# Reshaping a helical minibinder against acyl carrier protein

We begin with a 71-residue minibinder whose two helices lie against a largely helical face of our target, an acyl carrier protein from Sphingomonadales.

Starting design: NPPPPPFYAELAFLREVEELIERLERRLRRAERSEEGDEREIRTLKALLEFLRRLRRELEEELEEEEAANQ

Target: MPVVTIEQLGEIVRDVFDDEVAEITEETTARDVEGWDSLNHIRFMVTVEQRFNVRFTSREVESLHNVGDLLKALNSKSPS

Here is the predicted structure of the unmutated complex.
Amino acid sequence: MPVVTIEQLGEIVRDVFDDEVAEITEETTARDVEGWDSLNHIRFMVTVEQRFNVRFTSREVESLHNVGDLLKALNSKSPS
Amino acid sequence: NPPPPPFYAELAFLREVEELIERLERRLRRAERSEEGDEREIRTLKALLEFLRRLRRELEEELEEEEAANQ
């Protein structure tokens, strides 16, 4: 039952957007990351689903405002 | 700051999702027709479309449920 970490999410952000992305924190939002537009947001969410074998609802996609929210959502979904 | 009415917020998100679907479907058709079509790009586009189509279905269901509950 692995806990998802901010380091793992940071790797995905750098992979989707740019290898030189600055340090990612729980307060990081899409506005803080250059190139995080609607399409790349979907690419990011798909990558997260595939990486952690989870599914997001439309309400979750609409309501996640920062990396901290995403961490909480992922760790609430982790199956044993 | 009061939240917007749920019905209108969901409709706005649904329209955004539909716009992305249309754009990606056009891109997928171009990639599939090209002799230089990148199989990895095609798989990526299909994965994005599957995600977006799932969101569209969920948003449509939520709107139908809200309409039914208001009847």

On the binder's second helix, Leu48, Phe51 and Leu52 cover a hydrophobic patch around target Ile42, and Arg54 pairs with target Glu49. Further along, binder Leu55, Glu58, Leu59 and Glu62 gather around target Ser58. The first helix sets Phe13 against target Val61 and Glu62, Glu16 against target Ser38, and Leu24 against target Leu39.

Every structure and outcome here is computed, with nothing measured at the bench. We compare each mutant with the working design, the best one so far.

## F51M+R54K

This pair of second-helix replacements is predicted to be strongly deleterious. Binder Phe51 normally spans target Ile42, Met45, Val46 and Glu49, while Arg54 reaches target Glu49 and the backbone of target Phe56. The mutant cannot be placed reliably. Hydrophobicity and charge survive, so the shape of the ring or guanidinium group may matter.

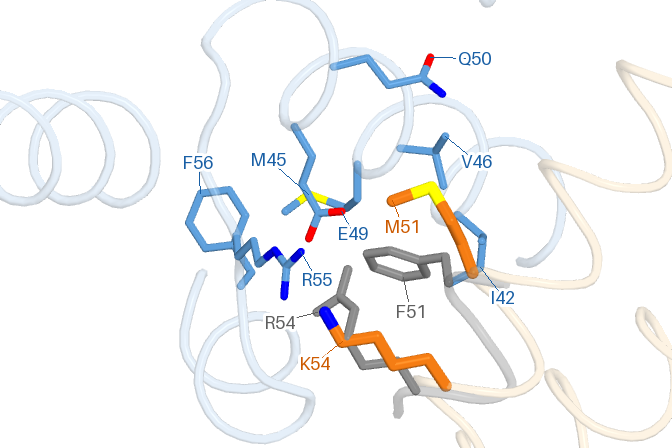
F51M+R54K, with old side chains gray and new ones orange, near target Ile42, Met45, Val46 and Glu49 in blue. These views use one predicted model apiece and draw its polar contacts as dashes; a bond that most other predictions lack is treated as absent in the text.

## L55F+L59I

Replacing these two leucines gives a mutant that underperforms in silico. Binder Phe55 keeps target Ser58 but trades Val61 for Glu62, and binder Ile59 lets go of that serine. The binder shifts, and its Phe13 loses its packing too, perhaps because the larger ring fits poorly.

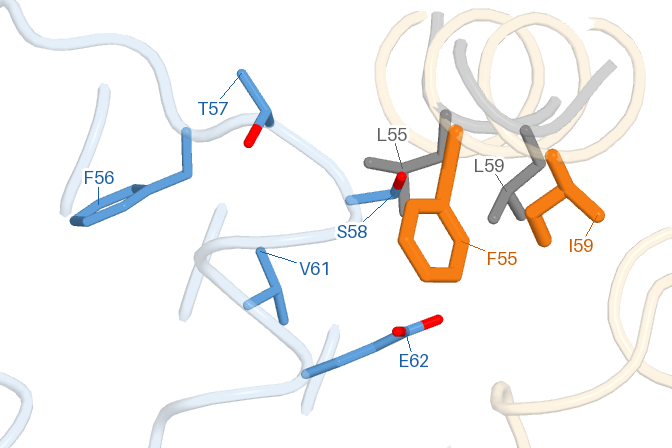
L55F+L59I near target Ser58, Val61 and Glu62.

## F51P+L52M+R54P+L59F

Here we expect a far weaker binder. The original residues run along target Ile42, Glu49 and Ser58, and no dependable binding arrangement remains. Proline lacks the backbone hydrogen that a helix needs, so two of them probably distort the second helix, though the other replacements may contribute.

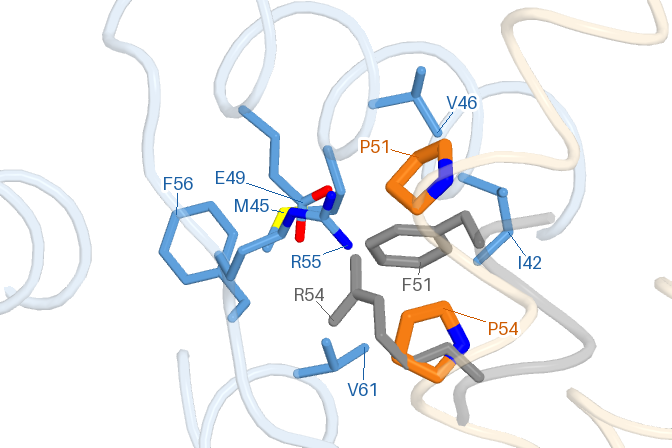
F51P+R54P, laid onto the earlier design's pose, near target Ile42, Glu49 and Phe56.

## L24A+L48N+L52A+L59T

With four leucines made smaller or more polar, the mutant underperforms badly in silico. Those leucines covered target Leu39, Ile42, Arg43, Val46 and Ser58; without them, the binder's placement is uncertain. Lost hydrophobic burial is a likely cause, but we cannot blame any one position.

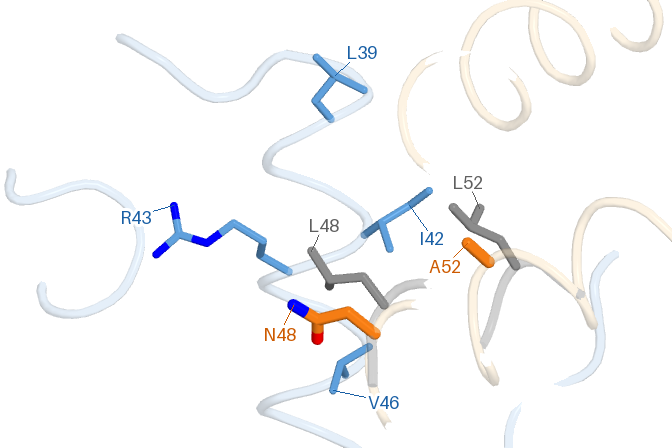
L48N+L52A near target Leu39, Ile42, Arg43 and Val46.

## L55M

This single replacement is predicted to be beneficial. Binder Met55 keeps leucine's contacts with target Ser58 and Val61 and adds target Thr57. Methionine is longer, unbranched and flexible, which plausibly lets it follow this surface toward the neighboring loop. We carry L55M forward.

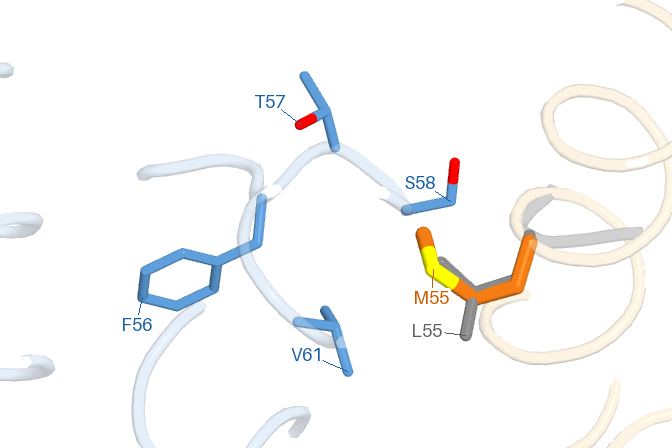
L55M near target Thr57, Ser58 and Val61.

## R23N+L24K+L52I+L59Q

This mutant is expected to be a much weaker binder. Its Ile52 still meets target Ile42, and its Gln59 exchanges packing against target Ser58 for a hydrogen bond to target Glu62. However, binder positions 23 and 24 both leave target Leu39. The binder shifts, with its Phe13 moving to target Ser38 and its Leu20 leaving that serine. Putting charged lysine opposite a hydrophobic residue may have dislodged the first helix.

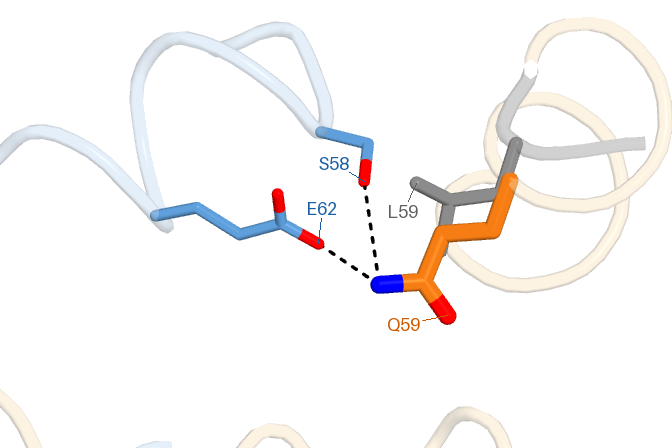
L59Q near target Ser58 and Glu62.

## L48E+E58Y

Together these replacements are predicted to be deleterious. Binder Glu48 gains a salt bridge to target Arg43 but gives up target Val46. Binder Tyr58 rests against target Thr57 and Ser58 without the earlier backbone hydrogen bond. Elsewhere, binder Phe7 finds new contacts while Phe13 loses its own. Apparently the additions do not repay the losses.

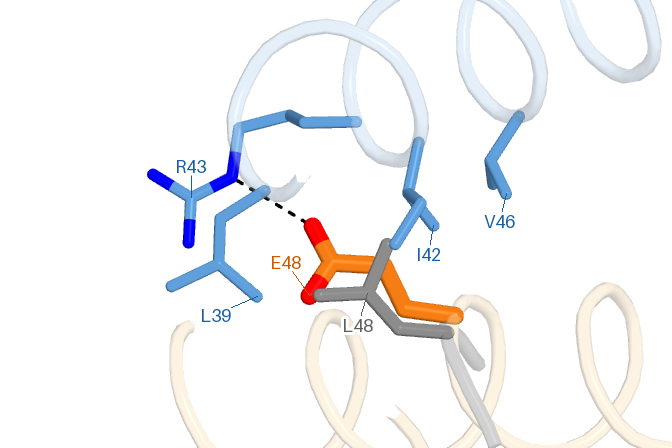
L48E near target Ile42, Arg43 and Val46.

## F13Y+L24F+F51L+E62P

In silico, this combination underperforms by a wide margin, and no trustworthy complex emerges. It alters the residues facing target Val61 and Leu39, removes the ring over target Ile42 and Met45, and puts proline where glutamate engaged target Ser58 and Arg59. Poorer packing and a disturbed helix are both plausible.

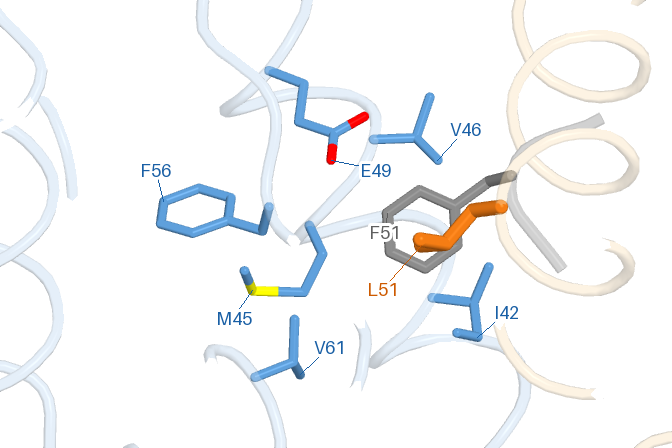
F51L near target Ile42, Met45, Val46 and Glu49.

## E10A+E16R+M55F+E62A

We expect a much weaker binder from these replacements. Binder Glu10 only grazed the target, but Glu16 and Glu62 made hydrogen bonds to target Ser38 and Ser58, and Met55 lay along target Thr57, Ser58 and Val61. The new contacts cannot be read with confidence. Notice that phenylalanine at binder position 55 again accompanies a loss, though never on its own.

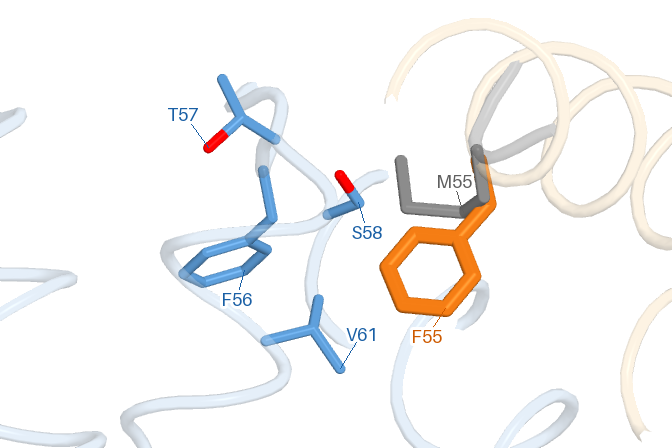
M55F near target Thr57, Ser58 and Val61.

## E10K+E22R

With two charges reversed on the first helix, the mutant outperforms the working design in silico. Binder Glu10 brushed target Glu62, acid against acid; Lys10 forms a salt bridge with it, despite approaching target Arg59. Binder Arg22 has no lasting contact, and Glu16 adds packing against target Ser38. The new charge pair is a tempting explanation, but it is not tested separately. We keep both replacements.

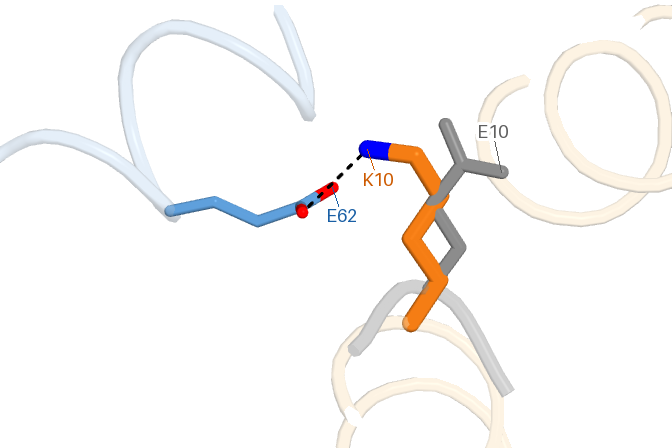
E10K near target Glu62.

## P6E+E19R+S34R+E39R

This set is predicted to be beneficial, and all four replacements join the working design. None of these binder positions, spread over both helices and the loop, holds the target before or after. Binder Lys10 is no longer close to target Arg59, while binder Glu62 loses its salt bridge to that arginine. The contacts do not explain the gain.

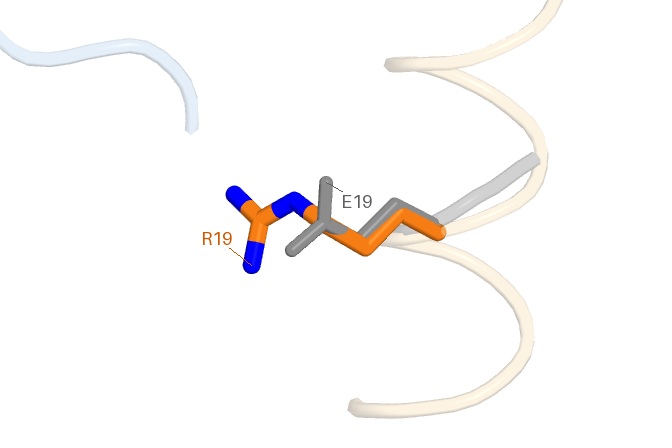
E19R, with no target residue close enough to be drawn.

## F13A+E58A

Trimming these side chains to alanine is predicted to be deleterious. Binder Ala13 cannot reach target Val61 and Glu62, and Ala58 loses the hydrogen bond to the backbone of target Ser58. The binder's Lys10 salt bridge and Leu59 packing also go, although its Glu62 pairs with target Arg59 again. The longer side chains probably help seat this end of the interface.

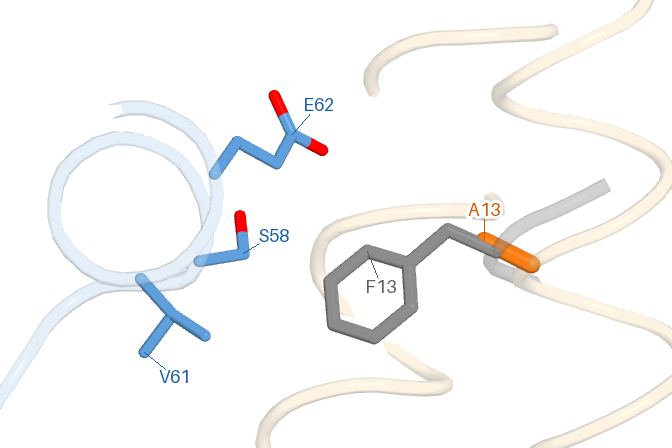
F13A near target Ser58, Val61 and Glu62.

## F7Y+R23Y+L45I+M55L

This mutant is predicted to be neutral, so the working design stands. Binder positions 7 and 45 remain off the interface, and Tyr23 skims target Leu39 as arginine did. Binder Leu55 gives up target Thr57, while binder Glu62 regains its salt bridge to target Arg59. Methionine's earlier advantage may depend on context or be offset here.

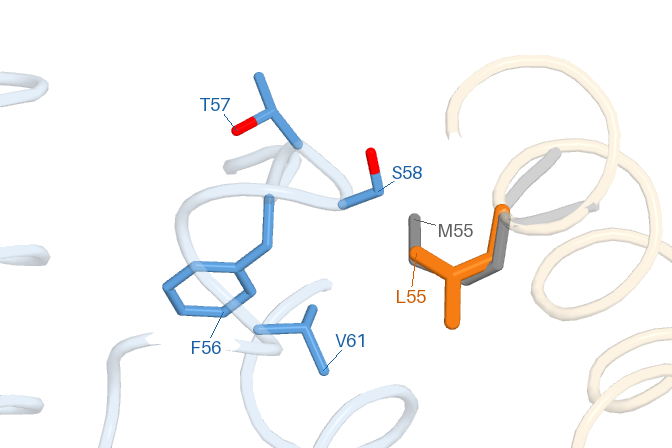
M55L near target Thr57, Ser58 and Val61.

## R23V

In silico, this mutant performs about as well as the working design, and we do not keep it. Binder Arg23 made only glancing contact with target Leu39, and valine has no steady partner. That contact seems to contribute little.

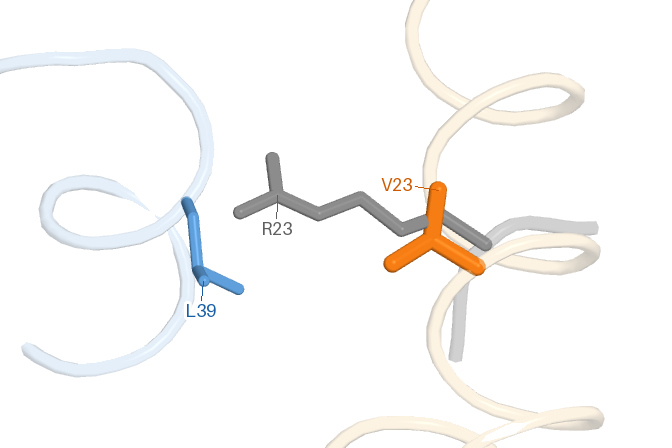
R23V near target Leu39.

## L48Q+R54Y

These second-helix replacements are predicted to be severely deleterious, leaving the binder without a reliable position. Glutamine brings a polar amide where leucine covered target Ile42, Arg43 and Val46, and tyrosine cannot reproduce arginine's salt bridge to target Glu49. Either loss could be responsible.

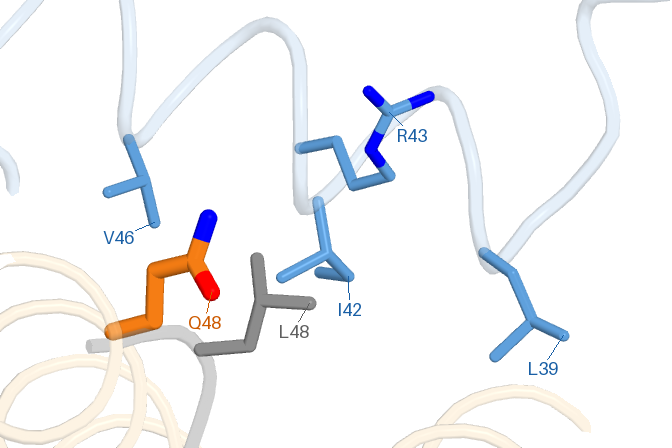
L48Q near target Ile42, Arg43 and Val46.

## E50S+L52F

A far weaker binder is expected from this pair. In the working design, Glu50 pairs with target Arg55 and Leu52 sits against target Ile42. Serine removes the charge, and phenylalanine may crowd the hydrophobic patch, but the modelled complex is too uncertain to tell us.

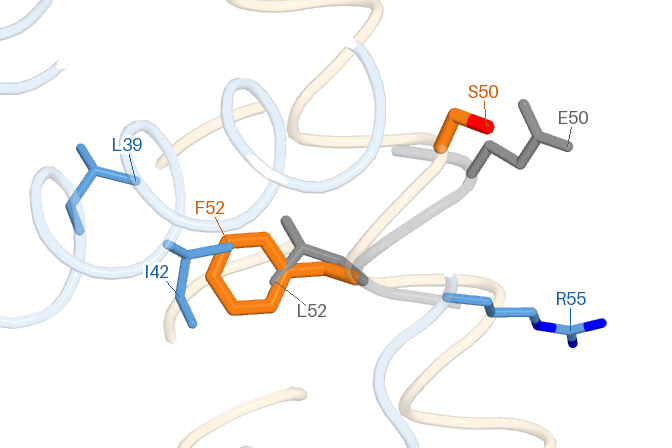
E50S+L52F near target Leu39, Ile42 and Arg55.

## K10I+F51W

This combination is predicted to be neutral and is not carried forward. Binder Trp51 still covers target Ile42, Met45 and Val46, reaches target Val61, and hydrogen-bonds to target Glu49. Meanwhile, binder Met55 loses that valine, Ile10 cannot pair with target Glu62, and the binder's own Glu62 regains its salt bridge. Gains and losses may cancel, and a larger aromatic ring appears to fit.

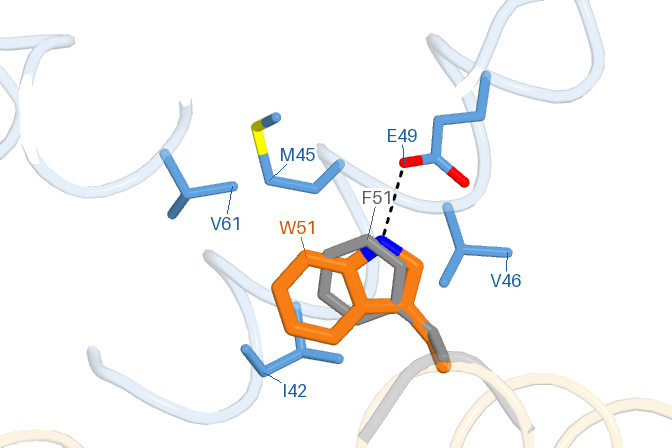
F51W near target Ile42, Met45, Val46, Glu49 and Val61.

## L52R+R54L

Swapping this leucine and arginine makes the mutant underperform dramatically in silico, with no convincing placement. A charge now occupies the position that met target Ile42, and a hydrocarbon the one that paired with target Glu49. The composition is unchanged, but each side chain probably faces an unsuitable partner.

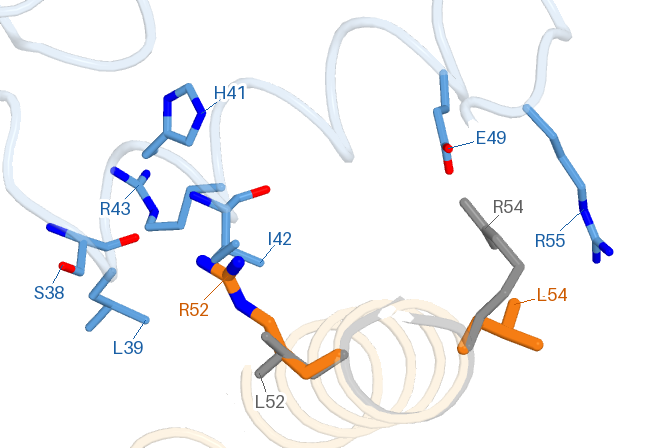
L52R+R54L, laid onto the earlier design's pose, near target Leu39, Ile42 and Glu49.

## P6E+E10K+E19R+E22R+S34R+E39R+L55M

Our best design carries these seven replacements and is expected to be a much stronger binder than the starting one, with a confidently predicted interface.

Final design: NPPPPEFYAKLAFLREVERLIRRLERRLRRAERREEGDRREIRTLKALLEFLRRMRRELEEELEEEEAANQ

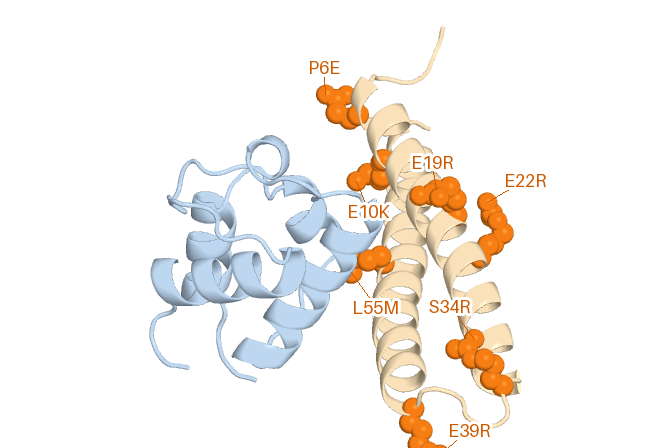
The whole final complex, with the target pale blue, the binder pale orange and side chains that differ from the start as orange spheres.

So what does this target want? The predictions favor hydrophobic cover for target Leu39, Ile42, Met45 and Val46, supplied by leucines at binder positions 20, 24, 48 and 52 and an aromatic ring at 51. Around target Ser58 and Val61, they favor binder Phe13 and Leu59, with methionine at 55, where leucine can also serve.

At the edges, they favor complementary partners: binder Arg54 for target Glu49, binder Glu50 for target Arg55, binder Glu65 for target Arg59 and, less certainly, binder Lys10 for target Glu62. Binder glutamates at 16, 58 and 62 provide hydrogen bonds to target Ser38 and Ser58.

They disfavor prolines in the contacting stretch of the second helix, polar residues over the hydrophobic patch, phenylalanine at binder position 52 or 55, and the loss of binder Arg54. Because those replacements came in combinations, the overall pattern is firmer than the verdict on any single position.